A binder at this site faced a mixed surface, where hydrophobic side chains lay close to acidic and basic ones. It had to cover the greasy patches without stranding polar groups that had been stripped of water. The target was the endoribonuclease YbeY from an unclassified member of the Elusimicrobiota, possibly one domain of it, and the binder was a nanobody. All structures and binding outcomes here came from computation rather than measurement.

Target sequence: MGEGAPLRVKFSVNVVFKADPGPAPKRKSALLARAVRKALPRARGEVNLVFVGGPEIIRLNKSFLGKSHRTDVIAFNYQACPDPASDKPHSGFLRPCGPHAASTGGRSKGWSSPFGDIFVCLPQARRQARELGHPLDRELLLLALHGALHLAGMDDDTAARRAAMHRKAEKLADGL

Starting nanobody: EVQLVESGGGLVQAGGSLRLSCVASGITLSNNFLAWYRQPPGNERDWVATILDSFTRYADSVKGRFTVSRDNAKNTLYLQMNSLEPEDTATYYCWDLSNKIWGQGTLVTVSS

Here is the predicted structure of the unmutated complex.
Amino acid sequence: MGEGAPLRVKFSVNVVFKADPGPAPKRKSALLARAVRKALPRARGEVNLVFVGGPEIIRLNKSFLGKSHRTDVIAFNYQACPDPASDKPHSGFLRPCGPHAASTGGRSKGWSSPFGDIFVCLPQARRQARELGHPLDRELLLLALHGALHLAGMDDDTAARRAAMHRKAEKLADGL
Amino acid sequence: EVQLVESGGGLVQAGGSLRLSCVASGITLSNNFLAWYRQPPGNERDWVATILDSFTRYADSVKGRFTVSRDNAKNTLYLQMNSLEPEDTATYYCWDLSNKIWGQGTLVTVSS
């Protein structure tokens, strides 16, 4: 029983630019954070949304996926236990380690525990924005939402699931 | 023939320190996504720390007390644990996401 009000576990999103996206995306950091929070309405703790250069994301992609192909977004959920039997890309989600990992377990020691991190590849985002004919800051928003939806437990390992995730990401982006 | 081998665990008094090592053979650890997990007795594995390229992240329960690092020349991942508490008692595992392998674990017991 605390004398001051105990800190209620909140969900915070920190936007970190490890590569320079230019001034327009930087001015929209609050919007990016709000988008991730909207995609993760039940999450607690914190998420870093990190924008990185190509060499970093290629190394991350090799580490996560065992592939040499480019990727635009990778997410890691720290609340989940890695499953060595799974050969799925770590494109957004690991299973929880067991029945207490999600909502109860070591919660008393994790009031602001990291929930996950989202890494977005800026060079790939620039290419995709040009190909799709929309501004870079729109593309970054959509990729951040894709990462967040992976953290929320959505998969995109089939064409149908990929389309559903994309539709949800666009709907969330439009409602901001 | 890829292996991760943890060492450095043992019995330590509360407030003490230990340094855990995870030595890899058959693979190179540089640039890999590496993490430490721990499994308290009777519980599931909990994430402790991650090191990836230039990024490190720590569970709040260990932040400021534990430091993860990597020595590429020795192909070894480290976990420096300071100000140990009885709640840190667990088997500690290193995890290499790139190769999807766990080490066999090293037991840390922190006595009151």
């Amino acid at each position: 029983m605390g004398e001051g009000a105990p800190l209620r576990v909140k969900f915070s999103v920190n936007v970190v630019f490890k590569a320079d996206p230019g001034p327009a995306p930087k001015r929209k950091s609050a919007l990016l954070a709000r988008a991730v929070r909207k995609a993760l309405p039940r999450a607690r703790g914190e998420v870093n949304l990190v924008f990185v250069g190509g060499p970093e994301i290629i190394r991350l992609n090799k580490s996560f996926l065992g592939k040499s192909h480019r990727t635009d977004v990778i997410a890691f959920n720290y609340q989940a236990c890695p499953d060595p039997a799974s050969d799925k890309p770590h494109s957004g989600f690991l299973r929880p380690c067991g029945p207490h990992a999600a909502s109860t377990g070591g919660r008393s020691k994790g009031w602001s525990s990291p929930f996950g991190d989202i890494f977005v590849c800026l060079p790939q985002a620039r290419r995709q924005a040009r190909e799709l004919g929309h501004p870079l800051d729109r593309e970054l928003l959509l990729l951040a939402l894709h990462g967040a939806l992976h953290l929320a437990g959505m998969d995109d390992d089939t064409a149908a699931r990929r389309a559903a995730m994309h539709r949800k990401a666009e709907k969330l982006a439009d409602g901001l | 023939e890829v292996q991760l081998v943890e060492s450095g665990g043992g019995l330590v008094q509360a407030g003490g320190s230990l340094r855990l090592s995870c030595v890899a053979s058959g693979i190179t650890l540089s640039n890999n996504f590496l993490a430490w997990y721990r499994q308290p007795p009777g519980n599931e594995r909990d994430w402790v720390a991650t090191i990836l390229d230039s990024f490190t992240r720590y569970a709040d329960s260990v932040k400021g007390r534990f430091t993860v690092s990597r020595d590429n020349a020795k192909n070894t991942l480290y976990l420096q644990m300071n100000s140990l508490e009885p709640e840190d008692t667990a088997t500690y595992y290193c995890w290499d996401l790139s190769n999807k392998i766990w080490g066999q674990g090293t037991l840390v017991t922190v006595s009151s």

Numbering runs sequentially along each chain, not by an antibody scheme. Every replacement was made in the binder, starting from the incumbent, the best design up to that point.

## Trial 1: CDR1 and CDR2

With F33I, L52E and F55D, predicted binding fell sharply. F33 had rested against the target's F64 and F76, L52 against its L60, and F55 against its K18 and F119. The variant could not be placed reliably. Putting two carboxylates on largely nonpolar surface was a likely cost, though no replacement was tested alone.

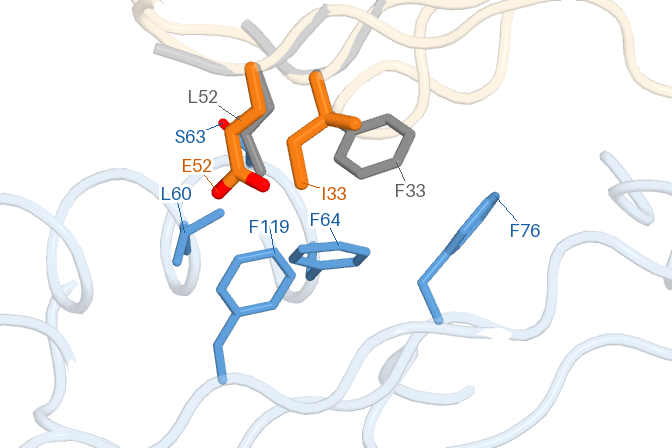
F33I and L52E overlaid on the earlier pose, with old side chains gray, new ones orange, and target residues including L60, F64 and F76 blue. Throughout, dashed lines are the polar contacts of just the one model drawn; the discussion ignores those that don't recur across predictions.

## Trial 2: Positions 31 and 100

The N31Y, K100Y mutant preserved predicted binding. In CDR1, Y31 still touched the target's R59, but the backbone hydrogen bond to its S63 disappeared. In CDR3, Y100 traded glancing contacts for packing against the target's P89, and the binder shifted. Neither ring was kept.

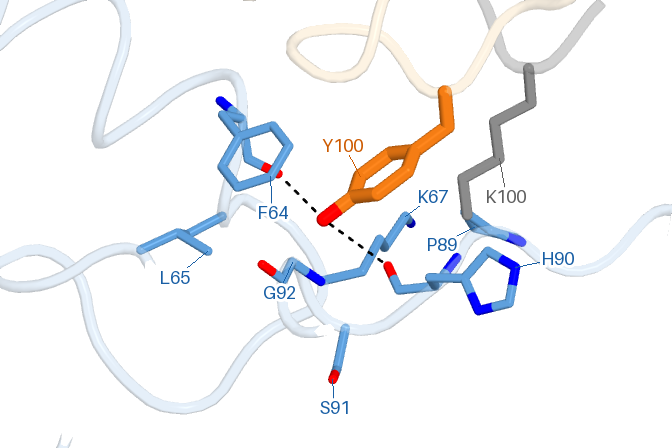
K100Y near the target's F64, P89 and H90.

## Trial 3: Position 53

Judged against the incumbent, D53T had a firmer predicted hold. This CDR2 aspartate had formed a salt bridge with the target's R59, whereas threonine only brushed its E56. The binder repositioned, bringing L52 against the target's F119. That hydrophobic contact may have outweighed the ion pair, since exposed salt bridges often contribute little. D53T was carried forward.

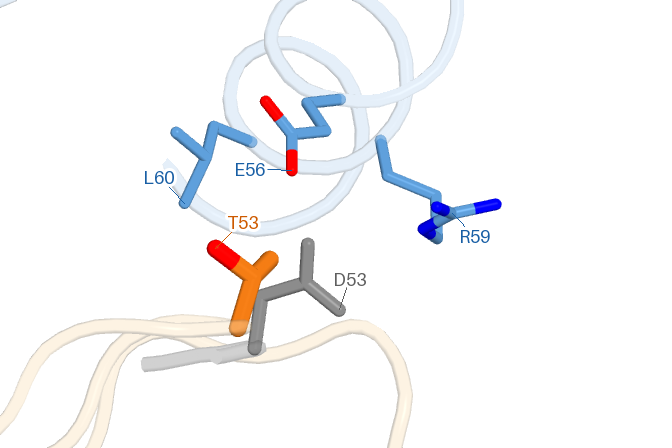
D53T beside the target's E56, R59 and L60.

## Trial 4: Position 98

S98E weakened predicted binding. The CDR3 serine had hydrogen-bonded to the backbone of the target's S63, which glutamate merely grazed. The binder's D60 also lost a hydrogen bond to the target's S113. The new charge found no partner, perhaps making it costly to bring into the interface.

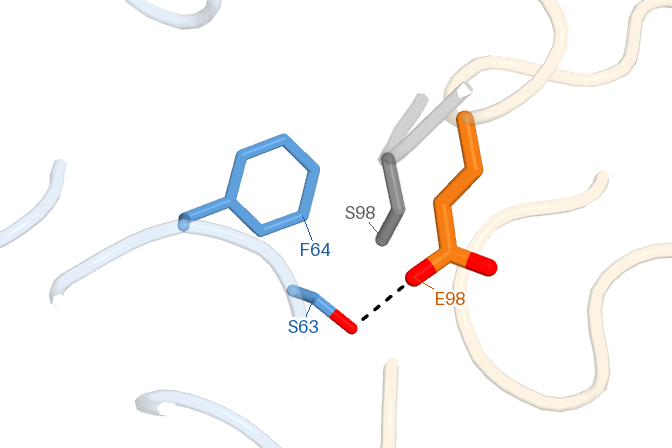
S98E beside the target's S63 and F64.

## Trial 5: Along CDR2

The predicted effect of F55I, Y58L and A59T was unfavorable. F55 had lain against the target's V16, K18, V50 and F119, while Y58 and A59 only skimmed the loop around its P114. No dependable pose emerged. Losing the ring was the obvious suspect, although the other replacements could have disturbed the binder's fold.

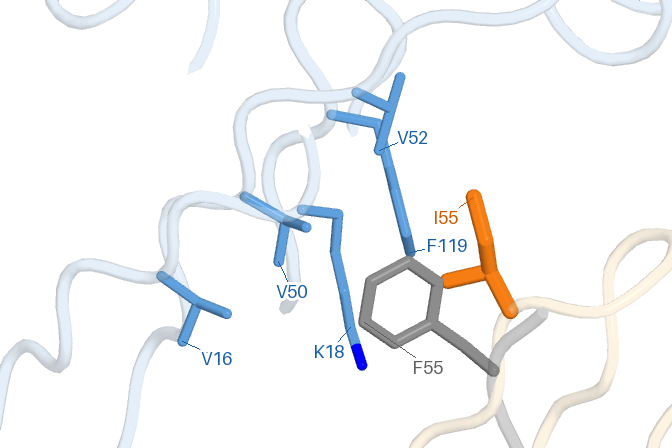
F55I among the target's V16, K18, V50 and F119.

## Trial 6: Position 98

S98L had essentially no effect on predicted binding. Like glutamate, leucine gave up the bond to the target's S63 and the one from binder D60 to target S113. Unlike glutamate, it settled against the target's F64, which plausibly compensated. The incumbent kept serine.

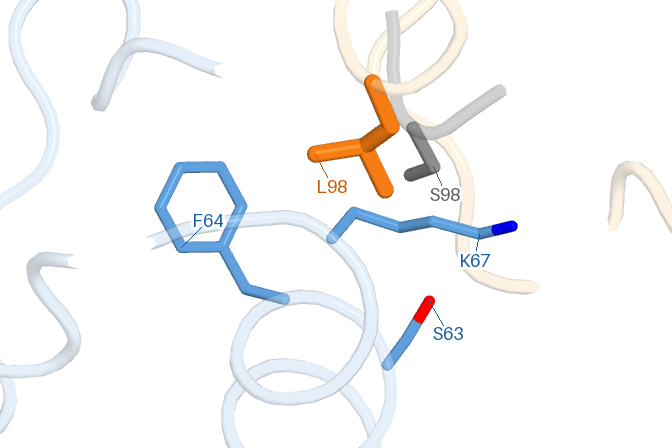
S98L near the target's S63, F64 and K67.

## Trial 7: Position 33

With F33L, predicted binding went down. The CDR1 phenylalanine had contacted the target's F76 and Y78. Leucine kept F76, lost Y78 and made a backbone hydrogen bond to the target's S63 as the binder moved. Reduced aromatic contact may have mattered in this background, but new contacts elsewhere left the explanation uncertain.

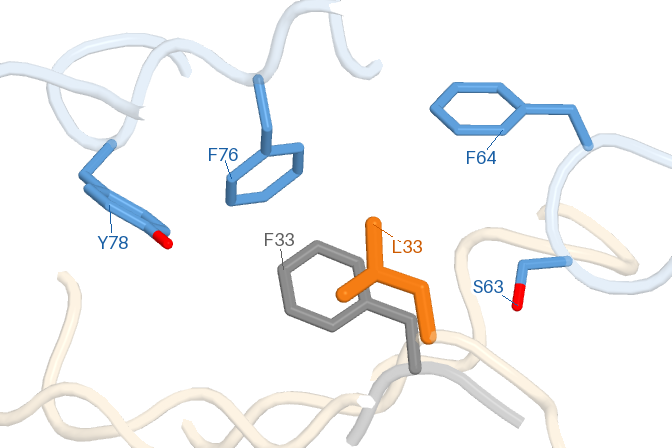
F33L near the target's S63, F64, F76 and Y78.

## Trial 8: Positions 33, 53 and 55

The F33L, T53D, F55Y mutant showed enhanced predicted binding. Y55 stayed against the target's V50 and F119 and added hydrogen bonds to its N48 and D117. L33 met the target's L60 and F76, and the binder's S54 gained a hydrogen bond to target K18. The restored D53 sat near a like charge, the target's E56.

Tyrosine seemed the likeliest source of the gain, offering a ring for the hydrophobic patch and a hydroxyl for its polar edge. F33L alone had hurt and T53D undid an earlier gain, but F55Y was never isolated. All three entered the incumbent.

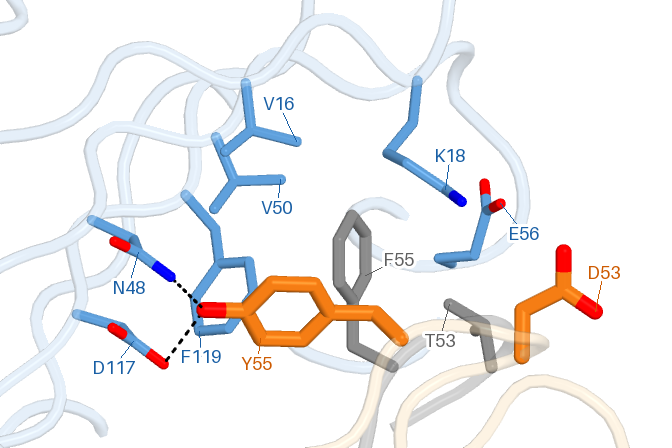
F55Y and T53D with the target's N48, V50, E56, D117 and F119.

## Trial 9: Positions 55 and 58

Compared with the incumbent, the Y55F, Y58G variant had a much looser predicted hold. F55 still touched the target's V50 and F119 but could not hydrogen-bond to its N48 and D117, and the binder shifted. Position 58 made little contact either way, although glycine may have loosened CDR2, so the hydroxyl was not necessarily the whole story.

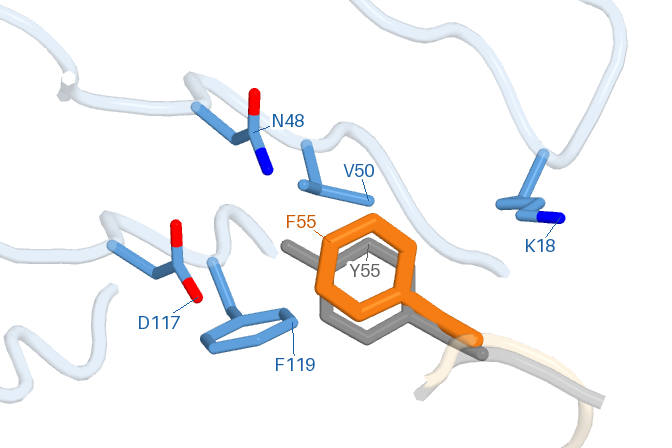
Y55F with the target's K18, N48, V50, D117 and F119.

## Trial 10: Positions 52, 53 and 55

L52F, D53R and Y55I greatly weakened predicted binding. Arginine might in principle have paired with the target's E56, but no credible pose was found. Isoleucine lacked both the ring and hydroxyl of Y55, and phenylalanine added bulk where L52 had met the target's E56 and F119. Their separate effects remained unknown.

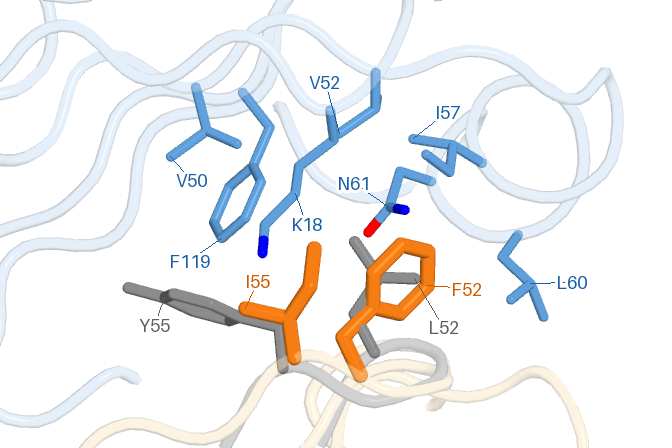
Y55I and L52F near the target's V50, L60 and F119.

## Trial 11: Positions 52, 55 and 57

For L52D, Y55Q and R57G, the predicted effect was strongly unfavorable. R57 had formed salt bridges with the target's E46 and D117, which glycine could not supply. The other replacements removed hydrophobic side chains from the target's F119. The variant had no trustworthy placement, probably because several anchors went at once.

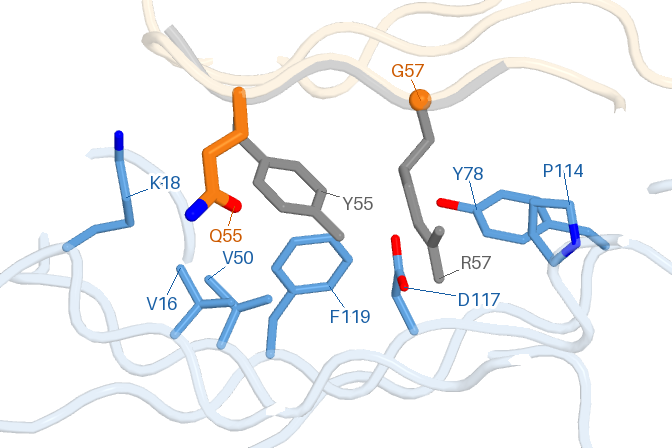
R57G and Y55Q overlaid on the earlier pose, near the target's V50, P114, D117 and F119.

## Trial 12: Positions 32, 57 and 98

N32K, R57K and S98V together had an unfavorable predicted effect. K57 retained both salt bridges, and V98 exchanged a hydrogen bond for contact with the target's L60 and F64. K32 lost the asparagine's hydrogen bond to the target's R59, possibly through charge repulsion. The binder shifted, and its S30 also let go of R59. Preserving the charge at 57 did not protect this combination.

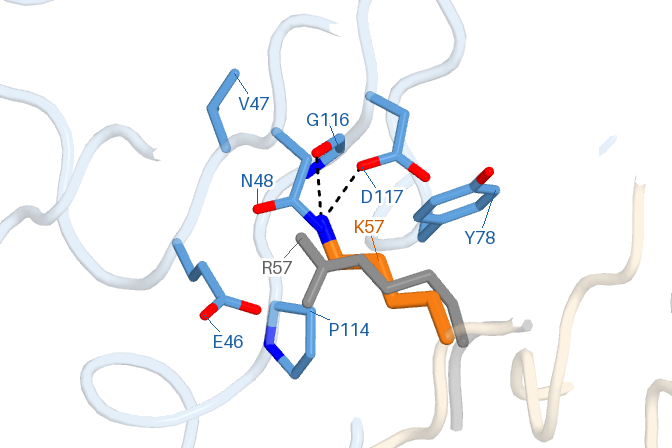
R57K near the target's E46, P114, G116 and D117.

## Trial 13: Positions 54 and 55

With S54R and Y55F, predicted binding dropped steeply. R54 gave up the hydrogen bond to the target's K18 and paired with its E56, but also approached its positive R59. F55 again lacked the hydrogen bonds to target N48 and D117. New salt bridges in the shifted complex, including binder D53 to target R59, evidently did not compensate.

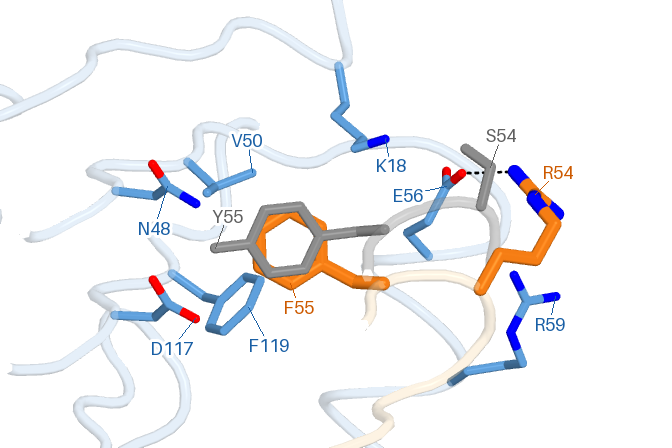
Y55F and S54R with the target's K18, N48, E56, R59 and D117.

## Trial 14: Positions 33, 55 and 57

The L33F, Y55W, R57N mutant showed greatly diminished predicted binding. F33 added contact with the target's F119, and W55 covered the hydrophobic patch, hydrogen-bonding to target D117 but no longer to N48. N57 also bonded to D117, yet both salt bridges vanished. That loss was a plausible cause, though the larger rings may have contributed to the binder's displacement.

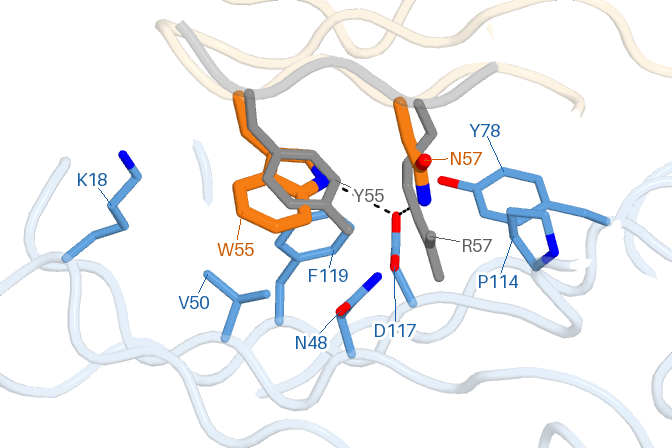
Y55W and R57N near the target's N48, V50, D117 and F119.

## Trial 15: Position 100

Against the incumbent, the predicted hold of K100D was neither firmer nor looser. Lysine had touched the target's F64 and hydrogen-bonded to its S86 backbone, while aspartate only grazed its H90. The binder shifted, and its framework E44 gained a salt bridge with target R95. Position 100 appeared tolerant, and lysine stayed.

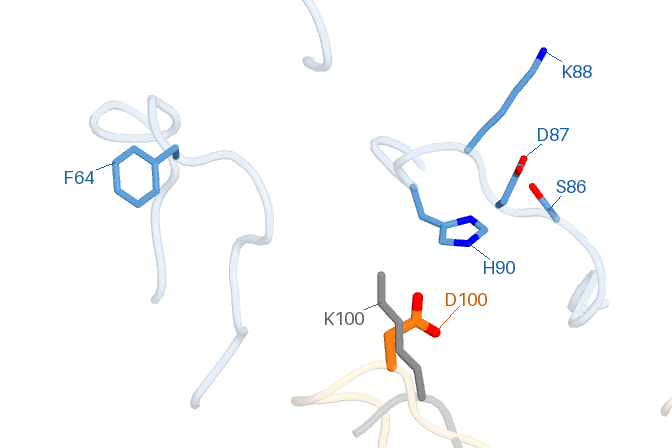
K100D near the target's F64, S86 and H90.

## Trial 16: Positions 31 and 54

N31G and S54D strengthened predicted binding. D54 turned the hydrogen bond with the target's K18 into a salt bridge, while G31 retained only faint contact with its E56 and R59. The binder's Y37 and S98 gained contacts with target F76 and L60, respectively. Charge pairing and a less crowded CDR1 could each have helped, and both replacements were carried forward.

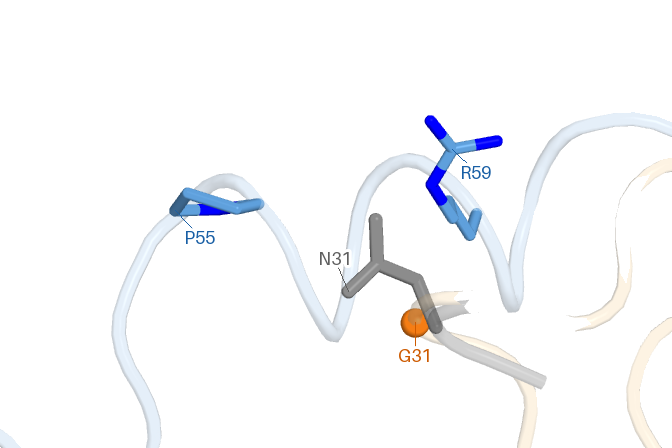
N31G beside the target's P55 and R59.

## Trial 17: Positions 30 and 50

The predicted effect of S30W and T50F was strongly unfavorable. W30 touched the target's R59 but lost the backbone hydrogen bond to it, and F50 touched the target's Y78 but lost threonine's hydrogen bond. The binder moved, separating its L33 and Y37 from target F119 and F76. Either ring may have been too bulky.

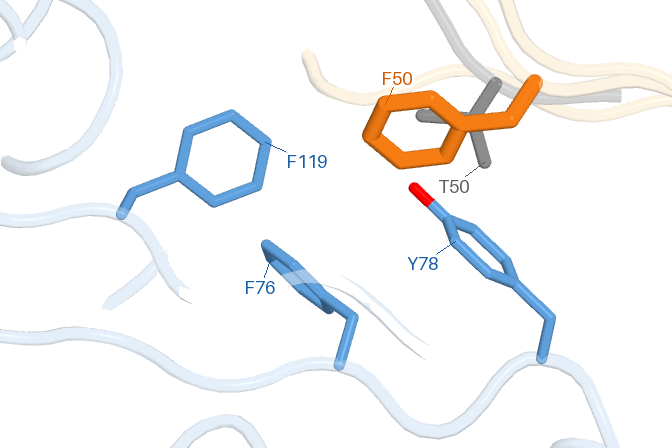
T50F near the target's F76, Y78 and F119.

## What the predictions favored

The best design came from trial 16 and differed from the start by N31G, F33L, S54D and F55Y. Its predicted binding was far better than the starting design's, though the modelled interface was only moderately certain.

Final nanobody: EVQLVESGGGLVQAGGSLRLSCVASGITLSGNLLAWYRQPPGNERDWVATILDDYTRYADSVKGRFTVSRDNAKNTLYLQMNSLEPEDTATYYCWDLSNKIWGQGTLVTVSS

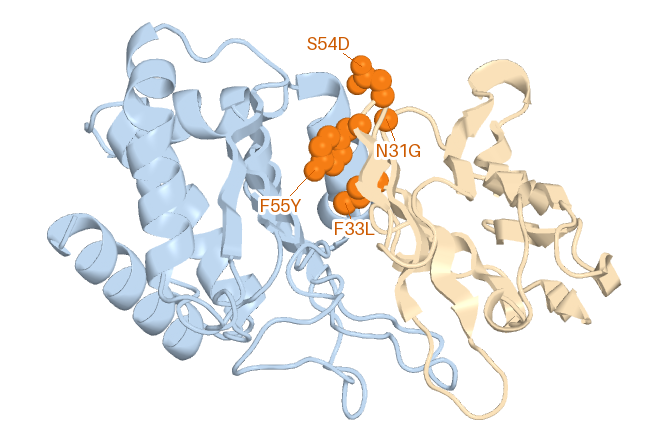
The final complex, with the target pale blue, the binder pale orange and side chains differing from the start as orange spheres.

The predictions favored a CDR2 that matched both the hydrophobic patch and its charged border. That meant tyrosine at 55 for the target's V50, F119, N48 and D117, arginine at 57 for its E46 and D117, and aspartate at 54 for its K18. Hydrophobic side chains at binder positions 33 and 52 covered target L60 and F119, with leucine at 33 favored only in combination. The framework's Y37, W47 and W102 supplied aromatic contacts around target F76, Y78, P82 and P114, but were never varied.

Small polar residues at binder positions 30 and 50 preserved hydrogen bonds to target R59 and Y78. Position 100 was permissive, and 98 accepted serine or leucine but not glutamate. The predictions disfavored combinations that removed the ring or hydroxyl at 55, neutralized 57, put an acid at 52 or added bulk at 30 and 50. Most of that evidence came from grouped replacements, so it applied more securely to the combinations than to any single residue.